# Side-chain replacements in a minibinder against a Chloroflexota phosphoesterase

The target was a phosphoesterase from Chloroflexota.

Target sequence: MRTMTVGLIADTHVPQRLERLPPQVAGVFRGVALILHAGDLNRWPVLEELARLAPVVAVRGNADLGLRLPWREIVEINGVRIGLVHGHGGWPVYLRNKIRETVIGFEPLRYLRYARFAFPEPVHVIVSGHTHRPHLVRVNGVWLVNPGPVAPDYYIQQGPAVGLLHVSPGNLRYEWIDLSSGRTRDWALPLFSEGRDEMGSYKTGQPRHDSHISPVDRSGITVW

Starting binder: MTKERFARLAASLSEERQRRLEAAGLIRRTDGEPVPWLGSSLQEFQAAILPPGIKVPWSPLAAR

Here is the predicted structure of the unmutated complex.
Amino acid sequence: MRTMTVGLIADTHVPQRLERLPPQVAGVFRGVALILHAGDLNRWPVLEELARLAPVVAVRGNADLGLRLPWREIVEINGVRIGLVHGHGGWPVYLRNKIRETVIGFEPLRYLRYARFAFPEPVHVIVSGHTHRPHLVRVNGVWLVNPGPVAPDYYIQQGPAVGLLHVSPGNLRYEWIDLSSGRTRDWALPLFSEGRDEMGSYKTGQPRHDSHISPVDRSGITVW
Amino acid sequence: MTKERFARLAASLSEERQRRLEAAGLIRRTDGEPVPWLGSSLQEFQAAILPPGIKVPWSPLAAR
Repeated sequence: MRTMTVGLIADTHVPQRLERLPPQVAGVFRGVALILHAGDLNRWPVLEELARLAPVVAVRGNADLGLRLPWREIVEINGVRIGLVHGHGGWPVYLRNKIRETVIGFEPLRYLRYARFAFPEPVHVIVSGHTHRPHLVRVNGVWLVNPGPVAPDYYIQQGPAVGLLHVSPGNLRYEWIDLSSGRTRDWALPLFSEGRDEMGSYKTGQPRHDSHISPVDRSGITVW
Repeated sequence: MTKERFARLAASLSEERQRRLEAAGLIRRTDGEPVPWLGSSLQEFQAAILPPGIKVPWSPLAAR
């Protein structure tokens, strides 16, 4: 059974923040078997553009007003179960968190919990967006992945970026791509590990040759 | 998605994928060009070209 590559994309915000998808997306996603869009599209034509590249599964983000998209989905690729969720916690929680963050600032652990608790079912990977902050971390045996935004977020200096998840029997790899520079980061993602409170207590994946980013620190989420 | 957008999507796919859409009853040929049947959906198009070994919520295998 061959490796299947999945495109991970989030927070495209077309046309609210970005006039069109960067053309680099088509190059990076060439040959992927499936595209997962973790929400904040914000308009339907983004899905049509991506559908020219591969089949697309998308979920609704907080800024996707008027779109008929589910709030979460689960897909399975070669026995690997992947949850897809935007990660804002739903409308009432989203509004409460916007107020709270005005007062006390951004709290990364909160959004990891929203993503993790969105899937009481067994999953191996959860893909999320919303925070505009790429992350890779393991929580209770599950990999939580955010590829970061496609639409650049100049306030936190993130994006444009996408991810690739390479799925083969017994072997899972995650690749993060900075669309502006073409630089990549690459991790092996073991599917089984010892259970533990994962916020900052494990290294996420072993760095590949030429990788140098430590994905997690004691405060929770490593942003790269 | 409008009928015109579906026709453009179908025409942008490889000949192999277009044949899969045709075999699934989602498009027909008019003067060699793919023309979608009325009522086709993006999910149906995508389900027809989905590689084996992938289960998605709108796939026929997942729905069965």

All structures and binding effects described here were predicted by computation, not measured.

## Mutant 1: P57K

Binder Pro57, in a strand, rested against target Glu73. P57K was predicted to improve binding greatly. Lys57 formed a backbone-to-backbone hydrogen bond with target Ile74, probably because lysine has the amide hydrogen that proline lacks. The binder also shifted, its first helix trading contacts with target Glu48 and Ala51 for Trp44. This mutant became the parent sequence.

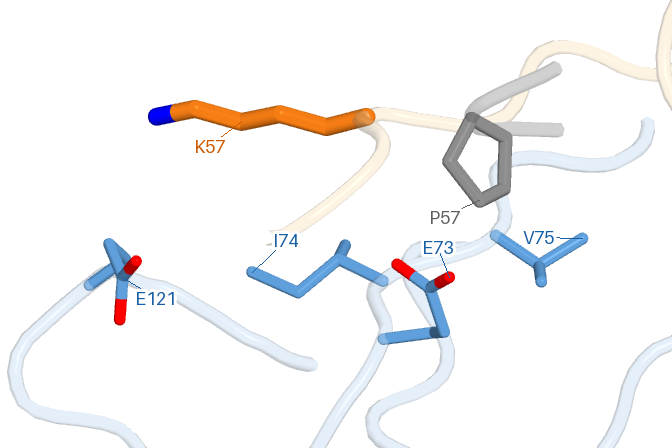
P57K (old side chain gray, new orange) with target Glu73, Ile74 and Val75 (blue). Dashes in these pictures mark polar contacts in a single prediction; the text follows the consensus of the predictions, so the two can differ.

## Mutant 2: I49L

Ile49, in the binder's third helix, lay against target Pro55. The modeled complex suggested that I49L loosened binding considerably relative to the parent sequence. Leucine still reached Pro55, so the local contact did not explain the loss. Binder Leu9, Ser12 and Arg17 lost contacts, hinting that the change in branching altered how the binder sat.

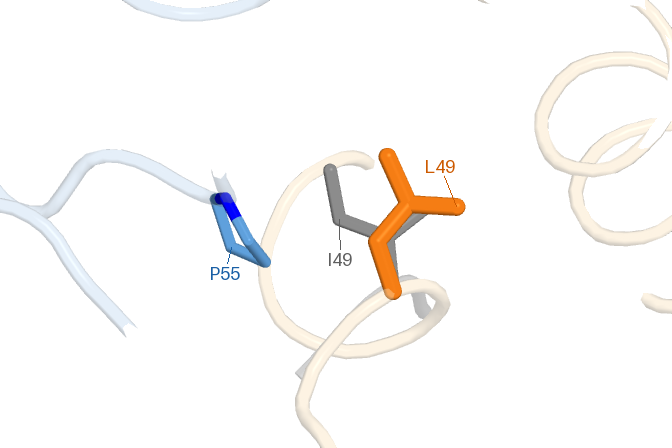
I49L with target Pro55.

## Mutant 3: Q43R, I49W and R64S

Binder Gln43 hydrogen-bonded to target Glu73, Ile49 touched target Pro55, and the backbone of the terminal Arg64 bonded to target Arg60. The computed verdict on these replacements was detrimental. Arg43 made a salt bridge with Glu73 and Trp49 spread over target Ala51, Pro55 and Val56, but Ser64 only grazed Arg60. Binder Pro51 and Ala62 also lost contacts. No single replacement could be blamed.

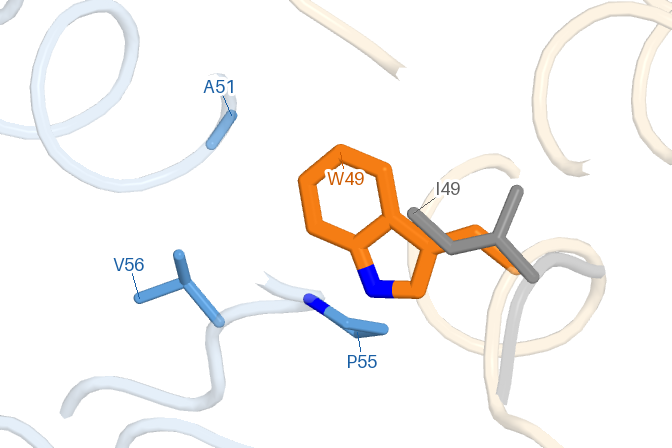
I49W with target Ala51, Pro55 and Val56.

## Mutant 4: R5Q, K57N and L61A

Binder Arg5 contacted target Trp44, Lys57 paired with target Ile74, and Leu61, in the final loop, leaned on target Arg68 and Leu69. There was reason to expect much weaker binding from this combination. Gln5 and Asn57 preserved the old contacts, whereas Ala61 lost Leu69 and neighboring Ala62 lost its backbone bond to Arg68. A loosened tail was a plausible cause, though L61A was not tested alone.

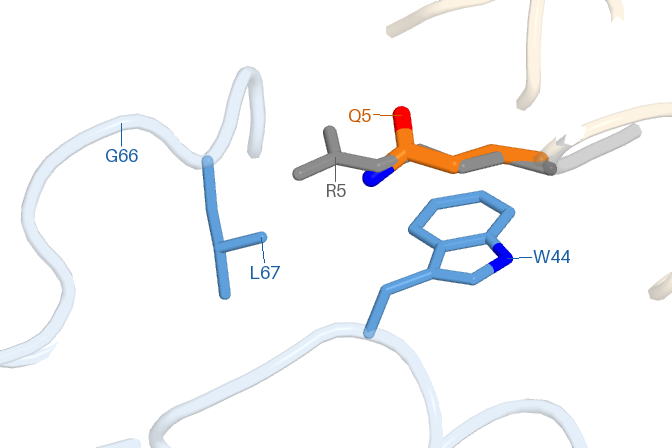
R5Q with target Trp44, Gly66 and Leu67.

## Mutant 5: A7L, L42W and Q46M

Binder Ala7 had no stable target contact. In the third helix, Leu42 touched target Trp44 and Gln46 hydrogen-bonded to the backbone of target Val56. Together, the replacements improved predicted binding.

Trp42 covered target Trp44, Leu47, Ala51 and Leu69 and bonded to the Val56 backbone, as suits a broad nonpolar ring carrying a hydrogen-bond donor. Met46 lay on target Pro55 and Val56, while Leu7 remained off the interface. Binder Arg5 left Trp44 and regained a salt bridge with target Glu48. Fuller coverage of the hydrophobic patch may have accounted for the gain, and all three replacements entered the parent sequence.

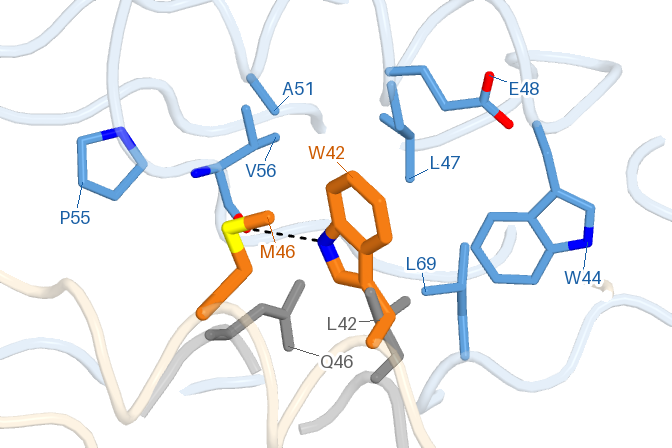
L42W and Q46M with target Trp44, Leu47, Ala51, Pro55, Val56 and Leu69.

## Mutant 6: T30R, I49L and L61E

Thr30, in the binder's first strand, had no lasting target contact; Ile49 touched target Pro55, and Leu61 target Arg68 and Leu69. The model suggested that this mutant bound more loosely than the parent sequence. Arg30 found no partner, Leu49 kept Pro55, and Glu61 touched Arg68 without a salt bridge and lost Leu69. I49L had already been unfavorable alone, and a carboxylate beside a nonpolar residue may have been a further cost.

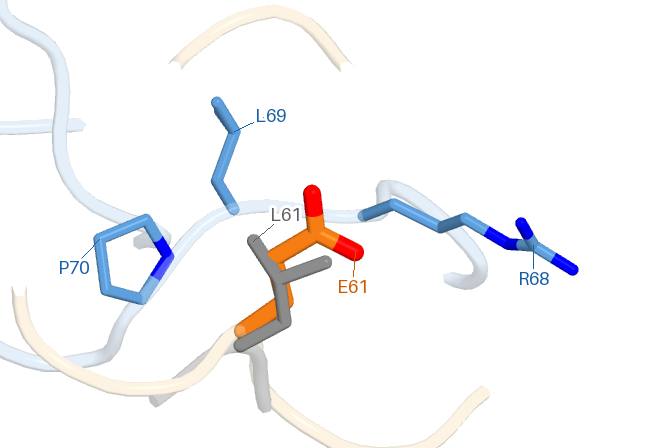
L61E with target Arg68, Leu69 and Pro70.

## Mutant 7: P36E

Pro36, in the binder's second strand, made no consistent contact with the target. P36E was computed to be beneficial. Glu36 made none either, so the contacts offered no explanation. Removing proline may have suited the strand, or the charge may have acted at a distance. The replacement was carried forward.

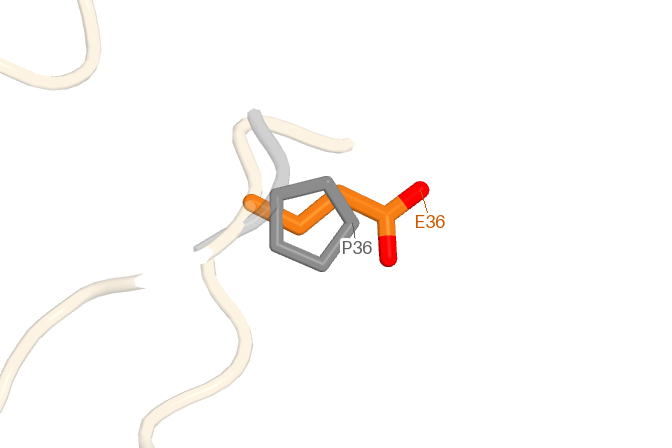
P36E, with no target residue near enough to be drawn.

## Mutant 8: V56L

The binder's own Val56, in its third strand, sat against target Val75. V56L was expected to make binding much weaker. Leucine met target Val57 and Glu73 instead, and the binder's first helix slid from target Glu48 and Ala51 toward Trp44 and Gly66. The shorter, strand-favoring valine probably fitted better where the two chains paired.

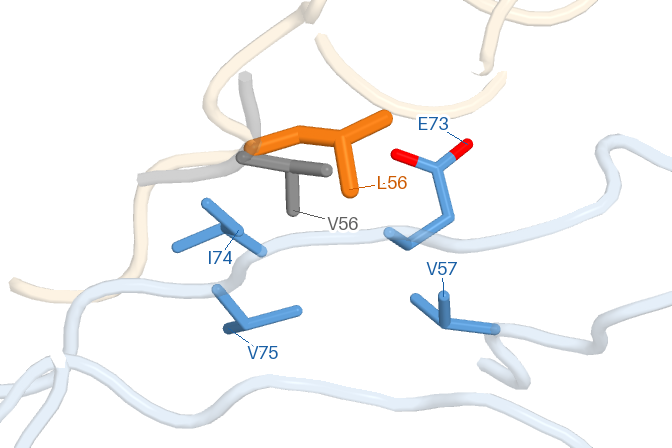
V56L with target Val57, Glu73, Ile74 and Val75.

## Mutant 9: I49Y, L50V and A63M

Binder Ile49 rested on target Pro55, while Leu50 only brushed target Leu34 and Pro55, and Ala63 target Arg60. The replacements weakened predicted binding. Tyr49 added packing with target Ala51 and Ala54 and a hydrogen bond to the Ala51 backbone; Val50 remained marginal and Met63 had no stable partner. As in mutant 3, an aromatic at position 49 coincided with binder Pro51 leaving target Ala33, so its bulk may have displaced the following loop.

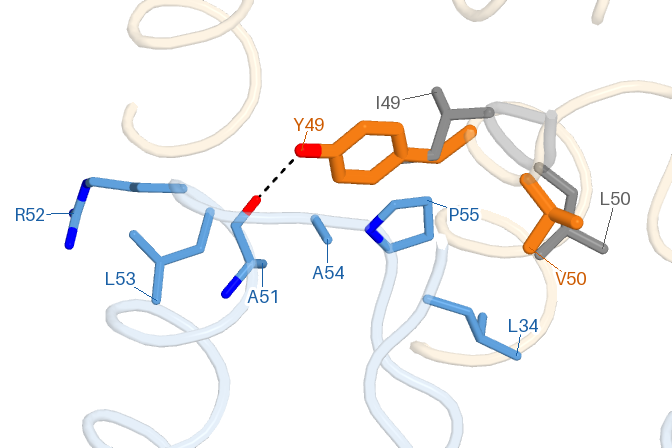
I49Y and L50V with target Leu34, Ala51, Ala54 and Pro55.

## Mutant 10: A63Y

Ala63, near the binder's end, made only glancing contact with target Arg60. The modeled complex pointed to looser binding with A63Y. Tyrosine reached target Gly66, but binder Gln43 and Trp58 both lost their hold on target Glu73. Accommodating the ring apparently cost more than the new packing returned.

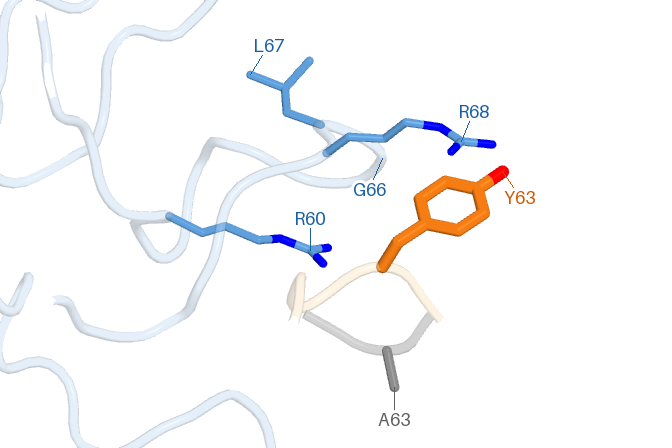
A63Y with target Arg60, Gly66, Leu67 and Arg68.

## Mutant 11: M46S

Binder Met46 lay across target Pro55 and Val56. The computed verdict on M46S was inconsequential. Serine hydrogen-bonded to the target's Val56 backbone, as the original glutamine had, perhaps offsetting the lost packing. The parent sequence kept methionine, although it seemed dispensable.

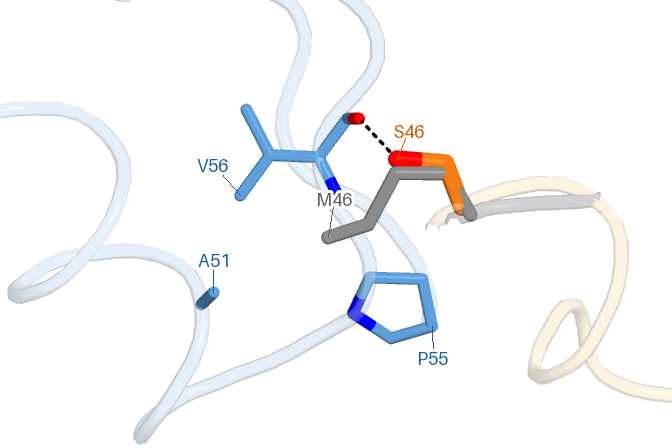
M46S with target Ala51, Pro55 and Val56.

## Mutant 12: R64A

In this parent sequence, binder Arg64 only skimmed target Arg60. R64A was expected to leave binding neither appreciably stronger nor weaker. Alanine had no persistent contact, suggesting that the terminal side chain had contributed little. Arg64 was retained.

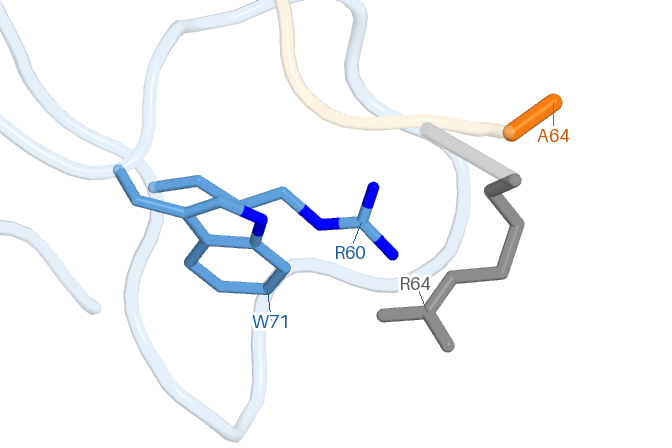
R64A with target Arg60 and Trp71.

## Mutant 13: I54Y

Ile54, in the binder's third strand, nestled among target Met4, Ala33, Leu34 and Ile77. I54Y was predicted to weaken binding greatly. Tyrosine kept Leu34 and Ile77 but lost Met4 and Ala33. Its long, flat, polar-tipped side chain probably matched this hydrophobic cluster poorly.

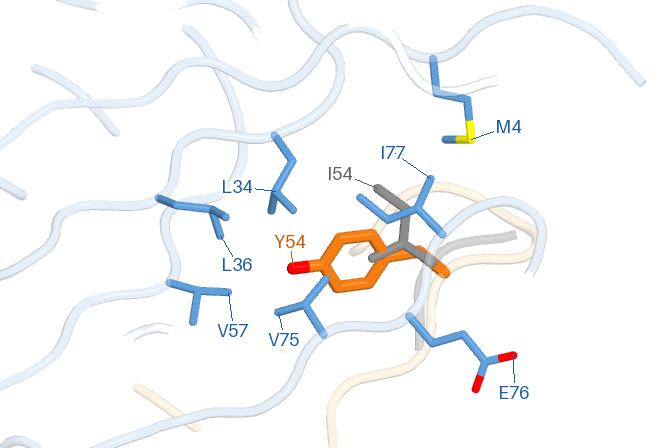
I54Y with target Met4, Leu34, Val75 and Ile77.

## Mutant 14: R5I, I54A and R64W

Binder Arg5 formed a salt bridge with target Glu48, Ile54 occupied the hydrophobic cluster, and Arg64 grazed target Arg60. Modeling suggested much looser binding than for the parent sequence. Ile5 touched Glu48 but could not pair with its charge, Ala54 scarcely reached the target, and Trp64 settled on target Trp71. An underfilled cluster and the loss of the Arg5 salt bridge were both plausible causes.

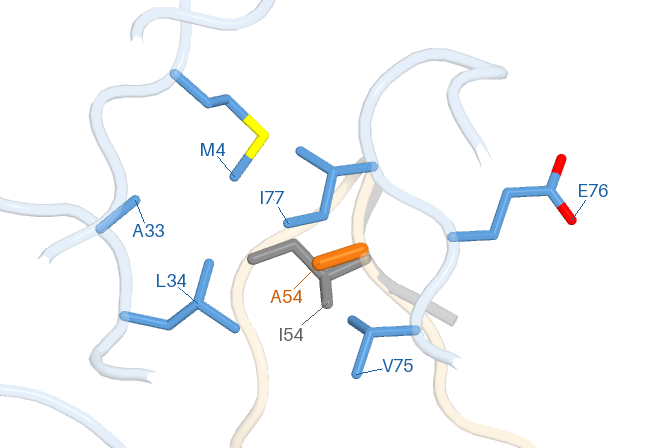
I54A with target Met4, Ala33, Leu34 and Ile77.

## Mutant 15: Q43R

Binder Gln43 hydrogen-bonded to target Glu73. On its own, Q43R was computed to be of little consequence. Arginine formed a salt bridge with Glu73, but binder Trp42 lost its packing and hydrogen bond with target Val56, possibly canceling any benefit. The replacement was not kept.

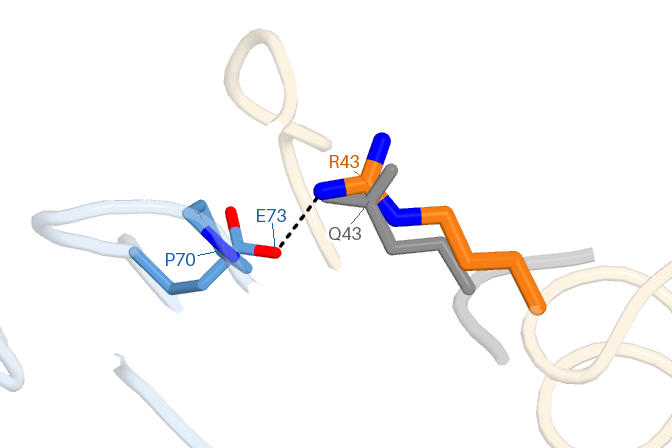
Q43R with target Pro70 and Glu73.

## Mutant 16: W42Q, M46A and A62S

Binder Trp42 and Met46 covered the target patch that included Trp44, Pro55 and Val56. Binder Ala62 made backbone bonds with target Arg68 and Leu69 and touched Trp71. There was reason to expect weaker binding from these replacements.

Gln42 kept target Trp44, Leu47 and the Val56 hydrogen bond but no longer packed against Ala51, Val56 or Leu69. Ala46 hardly reached the surface, and Ser62 retained only the Leu69 bond. Reduced nonpolar coverage was the likely reason, though it could not be assigned to one position.

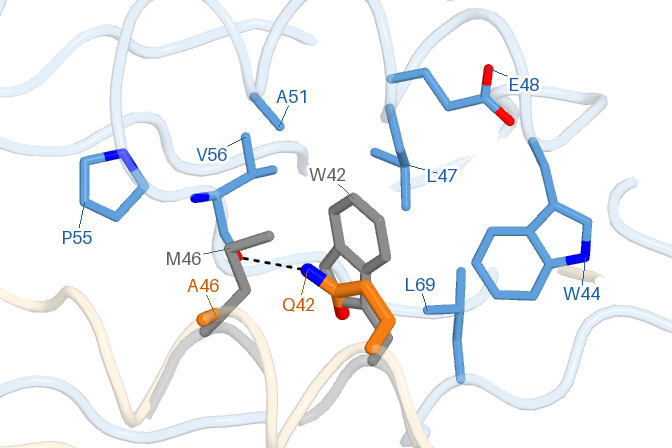
W42Q and M46A with target Trp44, Leu47, Ala51, Pro55, Val56 and Leu69.

## The final design

The best design was mutant 7, which carried A7L, P36E, L42W, Q46M and P57K. It was predicted to bind far better than the starting binder, with a confidently modeled interface.

Final binder: MTKERFLRLAASLSEERQRRLEAAGLIRRTDGEPVEWLGSSWQEFMAAILPPGIKVKWSPLAAR

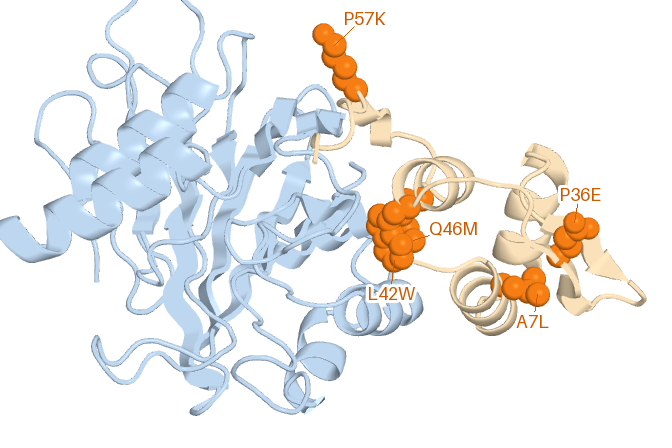
The final complex, with the target pale blue, the binder pale orange and side chains that differ from the start as orange spheres.

## What this target wants from a binder

The predictions favored a binder strand paired with the backbone of target Ile74 and Glu76, without proline at binder position 57. That strand needed compact, branched hydrophobic side chains: Ile54 against target Met4, Ala33, Leu34 and Ile77, and Val56 against target Val75. Tyrosine at 54 and leucine at 56 were each very costly.

On the binder's third helix, the favored designs had tryptophan at 42, covering the patch around target Trp44 and Leu47, although its effect was never isolated. Isoleucine at 49 suited target Pro55, and every mutant with leucine or an aromatic there fared worse. Position 46 accepted methionine or serine, and 43 glutamine or arginine.

At the edges, the best model paired binder Arg5 with target Glu48 and held Leu61 and Ala62 against target Arg68 and Leu69. Alanine was preferred to tyrosine at binder position 63, while the arginine at 64 was dispensable. Away from the interface, glutamate was favored over proline at 36. Overall, the predictions argued against adding bulk or a salt bridge where it displaced contacts the binder already made.